Tuning a minibinder against a DUF222 domain-containing protein

The starting design is a 63-residue minibinder that lays its second and third helices across a mostly helical face of its target, a DUF222 domain-containing protein from Pseudonocardiaceae.

The target sequence, which may be one domain of the protein: MSPLSSGPSVSGAHAGLERVLADIAAEREAQHAVHGVQQHLPDGTGPRWAGLADSARRECDRAAAAGRLTWRHILFEEVAEALAESDPIRLRRELVQVAAVGAQWLQAIDNRGVPAAAEGNRRGRHR

The starting binder: NEIRRELQELLARTEREARTDDEAFDASIEIMLFLLFNGGFTDEEIAEGNRVVERIRAKVDAQ

Folding the sequences together gives this model.
Amino acid sequence: MSPLSSGPSVSGAHAGLERVLADIAAEREAQHAVHGVQQHLPDGTGPRWAGLADSARRECDRAAAAGRLTWRHILFEEVAEALAESDPIRLRRELVQVAAVGAQWLQAIDNRGVPAAAEGNRRGRHR
Amino acid sequence: NEIRRELQELLARTEREARTDDEAFDASIEIMLFLLFNGGFTDEEIAEGNRVVERIRAKVDAQ
Repeated sequence: MSPLSSGPSVSGAHAGLERVLADIAAEREAQHAVHGVQQHLPDGTGPRWAGLADSARRECDRAAAAGRLTWRHILFEEVAEALAESDPIRLRRELVQVAAVGAQWLQAIDNRGVPAAAEGNRRGRHR
Repeated sequence: NEIRRELQELLARTEREARTDDEAFDASIEIMLFLLFNGGFTDEEIAEGNRVVERIRAKVDAQ
């Protein structure tokens, strides 16, 4: 019998997601308090970026095939794909995917068990 | 005009210096962000940036 050193059961892809989404919502509230409503900004996206988005996708695929995929590969690819999209329906879908990668990355950070001891030991440099 | 000189310097430096897989990927990020952040580049200038990204990758793959 193994000493049960296997970690806790990894169940549900959504572990910790509610807290991550609450943090994101709080940040959106803070941004709104500072900037208010920002309507009428143009998207700035479009097919002129498609070549660079294709390159980012291939870099992701290459890194995955080599066993060296990282979160920054995934995030950059999703952002580049969103920036290459001009159709509003497709752009909305791409932006949901960008947000989901951010949320998943936050869950990964939270699941590493980052020591909480540093939380009460603030290290501001205001001098 | 100054920003276009900075673009050409970035393109030349990244193509000259990138040697590893990570450096090729870093170059693609740097080039794309420069084109996005500074704005005002033509479609051809953006396409030139992508051609440099592809050449960097091809060079690194050949090593």

On binder helix 2, F25, I29, M32, L35 and L36 cover a largely hydrophobic patch that includes the target's W49, L52, F76, A80 and L83, while D21 and D26 form salt bridges with target R68 and R72. Helix 3 makes more polar contacts, running from target R48 past S55 to R58, E59 and R62.

All structures here, and all verdicts on whether a mutation strengthens, weakens or maintains binding, are computed rather than measured. Each mutant is compared with its parent, the best design up to that point.

What happens with T42R, in the binder loop between helices 2 and 3? The mutant is predicted to bind more weakly, and the parent stays. T42 only grazes target R48, and with arginine there the binder cannot be placed reliably. Repulsion between the two arginines is a possible cause, though no dependable structure confirms it.

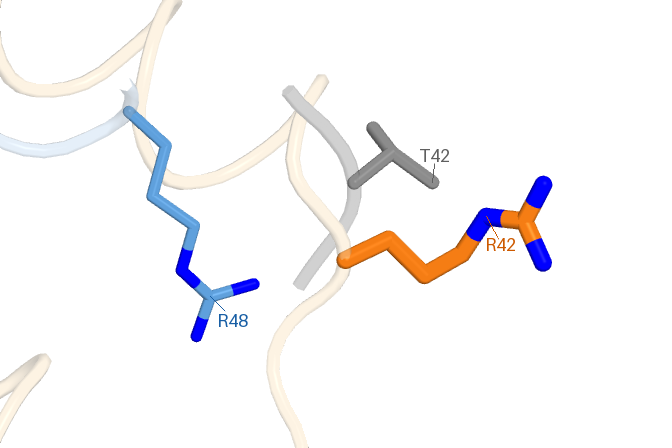
Binder mutation T42R beside target R48, with the old side chain gray, the new one orange and target residues blue, as in all the close-ups. These views use one predicted model apiece and draw its polar contacts as dashes; only those that persist from model to model count as bonds in the text.

How does L35F, on binder helix 2, fare? Predicted binding is reduced, so leucine is retained. L35 rests against target W49, whereas the phenylalanine mutant has no well-defined position on the target. Both side chains are hydrophobic, which suggests that the trouble lies in the size or shape of the rigid ring.

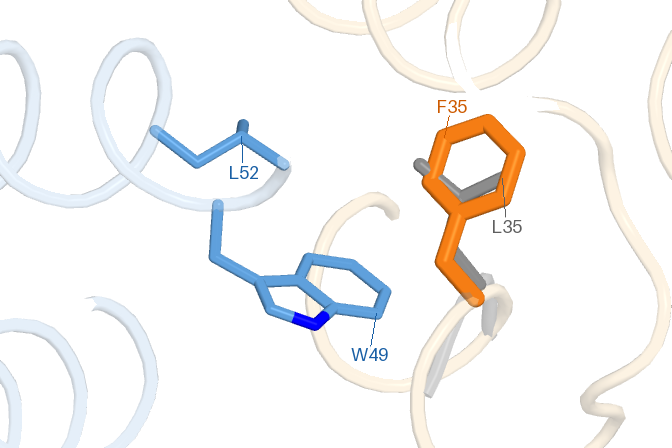
Binder mutation L35F, laid onto the earlier design's pose, with target W49 and L52.

What does R57W do on binder helix 3? It is predicted to be harmful and is dropped. R57 forms a salt bridge with target E59 and lies against target R62, despite their shared positive charge. Tryptophan removes that repulsion but also gives up the salt bridge, which may matter more. The mutant's modelled arrangement is too uncertain to show where the ring goes.

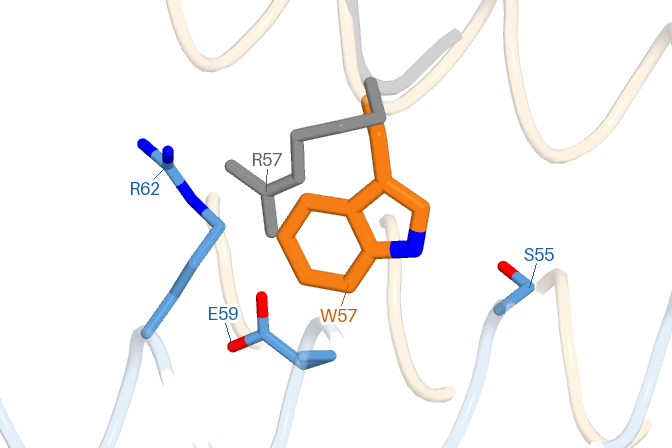
Binder mutation R57W with target S55, E59 and R62.

And I29E, on binder helix 2? This mutant is predicted to bind more tightly and becomes the parent. I29 touches target F76; glutamate keeps that contact, adds packing against target R72 and forms a salt bridge with it. The position appears to straddle the edge of the hydrophobic patch, where glutamate's methylene groups can lie on a ring while its carboxylate meets a positive charge.

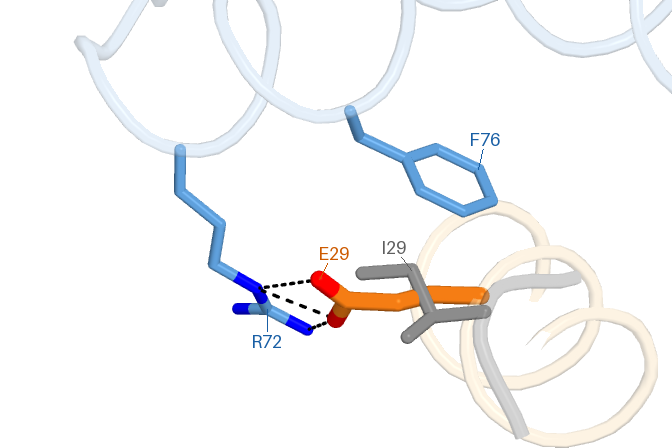
Binder mutation I29E with target R72 and F76.

What follows from N50T, on binder helix 3? Predicted binding is essentially unchanged, and the parent keeps N50. Asparagine sits against target G51 and L52 and hydrogen-bonds to target S55. Threonine preserves the packing but loses the hydrogen bond. That bond probably contributes little here, as often happens when water can take the place of a polar partner.

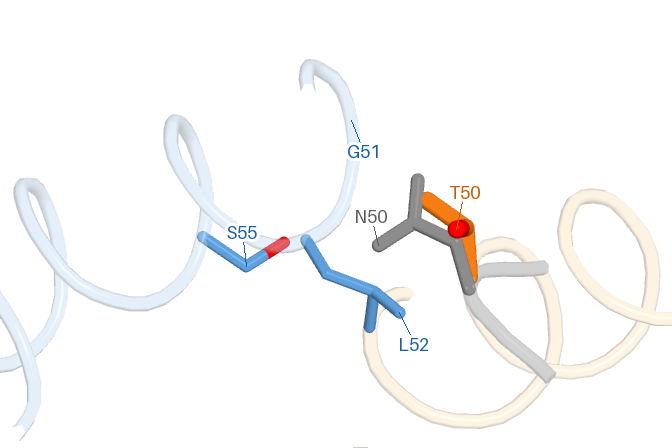
Binder mutation N50T with target G51, L52 and S55.

How does the binder respond to D22H, E29H and I46P together? It is predicted to bind far worse, and none of them is kept. In the parent, D22 pairs with target R68, E29 engages target R72 and F76, and I46 lies on target R48 and W49. No trustworthy complex emerges for the mutant. The histidines remove negative charges facing arginines, and proline, lacking a backbone amide hydrogen, may disturb helix 3. Any of these could contribute, and their effects cannot be separated.

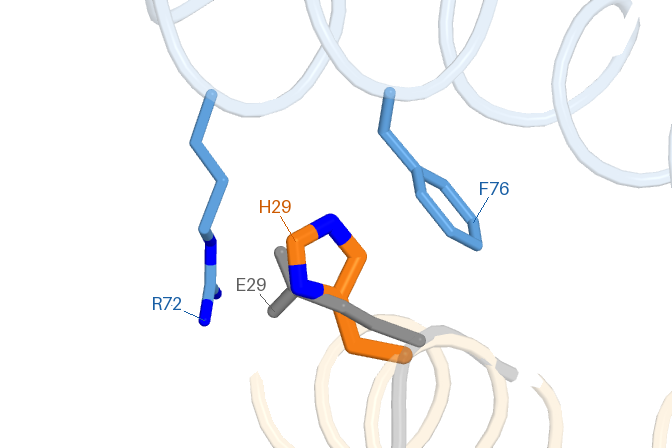
Binder mutation E29H with target R72 and F76.

What is the effect of R57K in the binder? It is predicted to destabilize the complex greatly, so arginine remains. Lysine keeps the charge that pairs with target E59, yet the mutant's placement is uncertain. Taken with R57W, this suggests a need for arginine itself, whose longer reach and flat guanidinium group may let it bridge to E59 while lying against target R62.

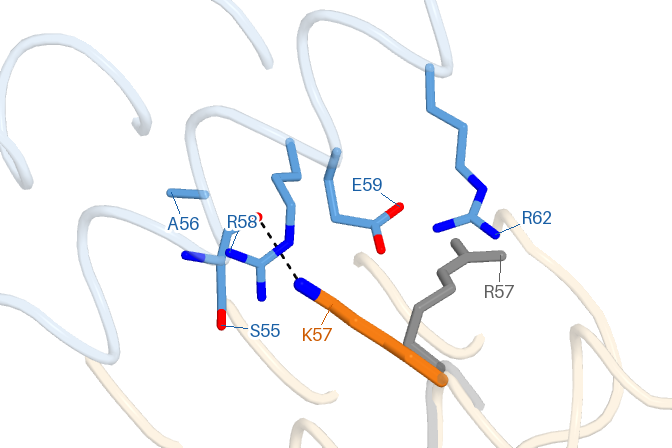
Binder mutation R57K with target S55, A56, R58, E59 and R62.

What about D43V, at the start of binder helix 3? The mutant is predicted to bind worse and is set aside. D43 packs against target R48 and forms a salt bridge with it, while valine hardly reaches it. The hydrogen bond from R48 to the backbone of binder F41 also disappears. The aspartate therefore seems to hold this flexible target side chain in position for a neighbouring interaction.

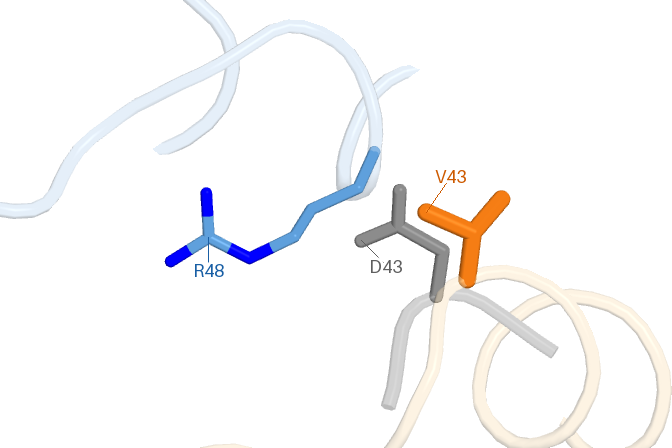
Binder mutation D43V with target R48.

How does F25L, on binder helix 2, compare with the parent? Its predicted binding is reduced, and F25 stays. The phenylalanine ring spans target E59, R72, H73 and F76. Leucine still meets R72 and H73 but loses E59 and F76, so the smaller side chain probably leaves this site underfilled.

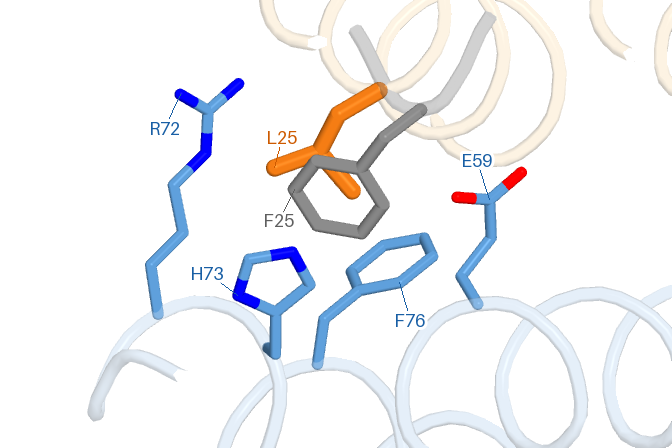
Binder mutation F25L with target E59, R72, H73 and F76.

What comes of combining F25Y, E54Y and D61Q in the binder? The set is predicted to be very harmful, and the parent stands. F25Y adds a hydroxyl to the ring nestled among target E59, R72, H73 and F76. On helix 3, E54Y and D61Q remove the charges that pair with target R58 and R62, respectively. The new contacts cannot be read with confidence, and the loss cannot be assigned to any single mutation.

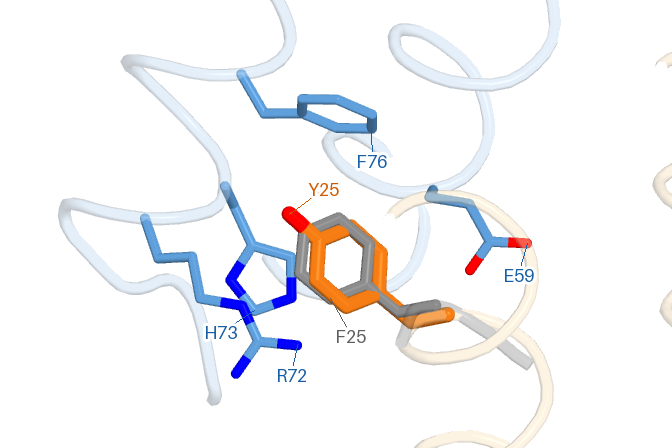
Binder mutation F25Y with target E59, R72, H73 and F76.

Where does E29F take the binder? It is predicted to bind much more weakly, so glutamate is kept. Phenylalanine could in principle lie against target F76, but it cannot replace the salt bridge to target R72, and no convincing binding arrangement is found. Since glutamate also outperforms isoleucine in the predictions, this position seems to reward negative charge over hydrophobic bulk.

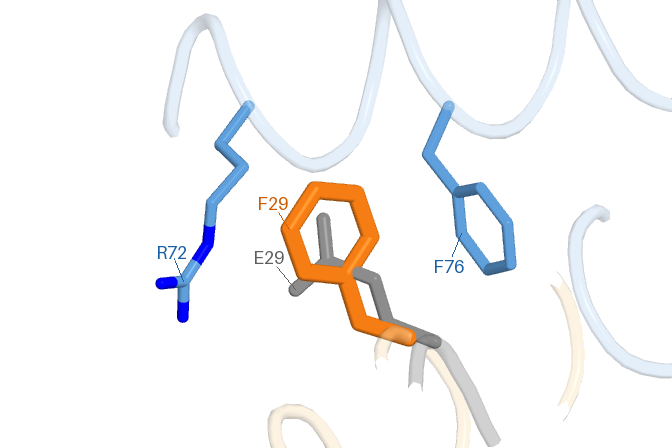
Binder mutation E29F with target R72 and F76.

What does S28Q, on binder helix 2, bring? It is predicted to be harmless but no real help, and is not adopted. Serine only brushes target E59 and F76. Glutamine packs against target S55 and F76 and hydrogen-bonds to the S55 backbone. The added contacts do not explain the flat outcome; perhaps the cost of stripping water from the amide cancels them.

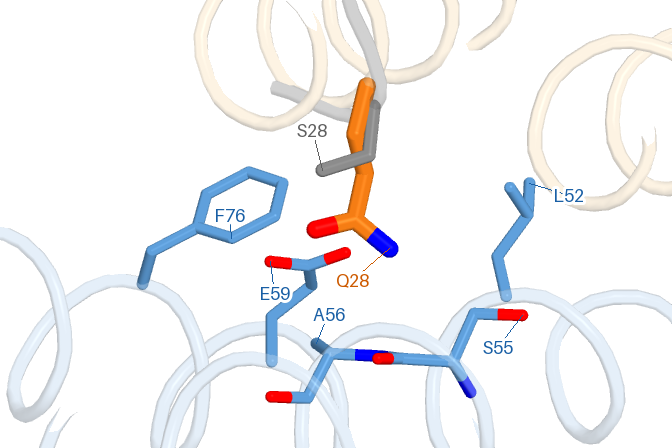
Binder mutation S28Q with target L52, S55, A56, E59 and F76.

How does V53H, on binder helix 3, turn out? Predicted binding stays about the same, and valine is retained. V53 makes only glancing contact with target L52 and S55, whereas histidine reaches target E59, resting against it and forming a hydrogen bond. E59 already pairs with binder R57 in the parent, so another polar partner may add little.

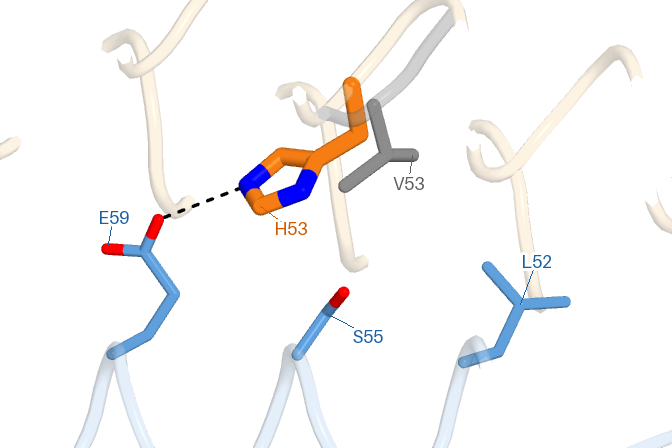
Binder mutation V53H with target L52, S55 and E59.

What if the binder takes M32F, N50H and D61S at once? The mutant is predicted to bind far more tightly, and all three mutations pass into the new parent. M32 contacts target L52, F76 and A80; phenylalanine keeps these and extends to W49 and L83, plausibly filling the hydrophobic patch more completely. H50 preserves asparagine's packing on target G51 and L52 and its hydrogen bond to S55, and adds one to the G51 backbone.

Meanwhile, S61 gives up the salt bridge to target R62 and scarcely meets that residue, and binder E54 gains a hydrogen bond to target S55. The contacts at positions 32 and 50 offer plausible explanations, but the credit belongs to the combination, since none of these mutations is tested alone.

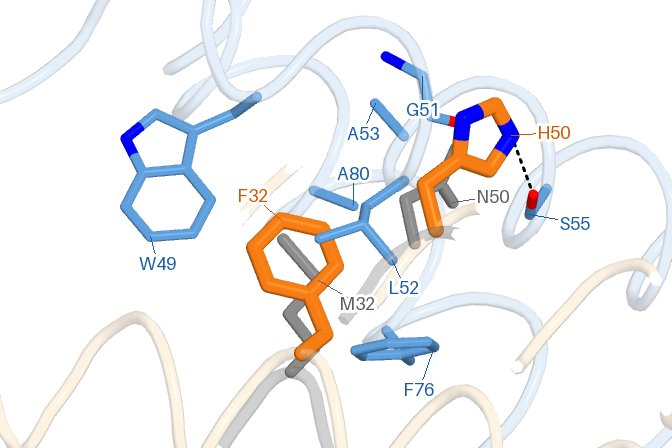
Binder mutations M32F and N50H with target W49, G51, L52, A53, S55, F76 and A80.

What does H50R do to this binder? Predicted binding is sharply reduced, and histidine stays. Arginine still lies on target G51 and L52, but it loses the hydrogen bonds to the G51 backbone and S55 and brings a positive charge near target R58. N50T shed the S55 bond at no apparent cost in an earlier parent, so the repulsion or the lost backbone bond is the likelier cause.

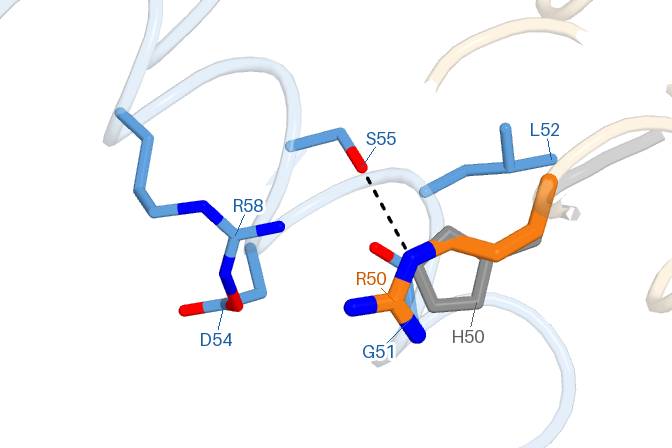
Binder mutation H50R with target G51, L52, D54, S55 and R58.

How does S28L, on binder helix 2, affect the complex? It is predicted to stabilize it and is carried forward. Where serine only skims target E59 and F76, leucine packs against both and against target S55 and A56. Binder L33 also comes into contact with F76. Glutamine made little difference here in an earlier parent, which suggests that the space is best filled by a nonpolar side chain, although the changed surroundings may also matter.

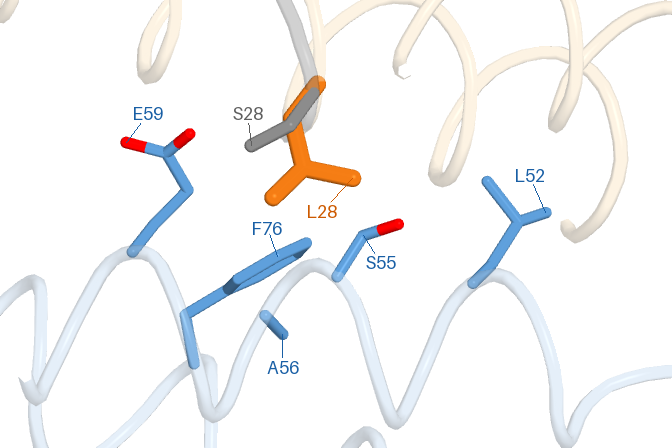
Binder mutation S28L with target L52, S55, A56, E59 and F76.

The best design overall carries S28L, I29E, M32F, N50H and D61S. It is predicted to bind far better than the starting design, with a confidently modelled interface.

Its sequence: NEIRRELQELLARTEREARTDDEAFDALEEIFLFLLFNGGFTDEEIAEGHRVVERIRAKVSAQ

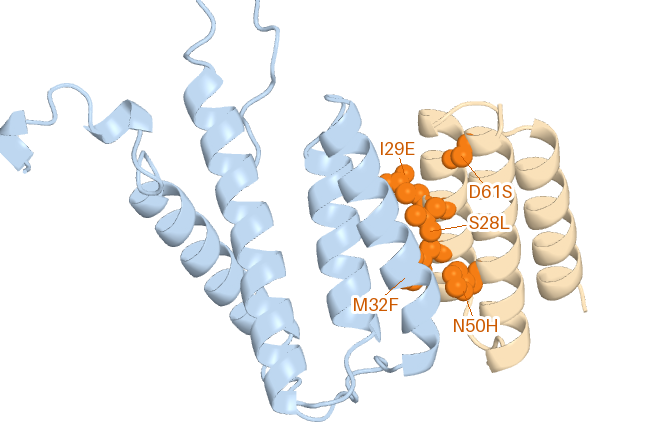
The whole final complex, with the target pale blue, the binder pale orange and the side chains that differ from the start as orange spheres.

Against this target, the predictions favor a well-filled hydrophobic centre on binder helix 2. That means phenylalanine at 25 to reach target E59 and F76, leucine at 28 beside target S55 and A56, and leucine at 35 on target W49, with L36 alongside. Phenylalanine at 32, spanning the patch, and histidine at 50, hydrogen-bonding to target G51 and S55, are favored as part of a combination with serine at 61.

Around that centre, the predictions favor matched charges: binder glutamate at 29 for target R72, aspartate at 43 for target R48, and specifically arginine at 57 for target E59. Extra hydrogen bonds from binder positions 28 and 53 bring no clear predicted gain. The changes to avoid, by the same predictions, are arginine at 42 or 50 near the target's own arginines, leucine at 25, phenylalanine at 29 or 35, valine at 43, and lysine or tryptophan at 57.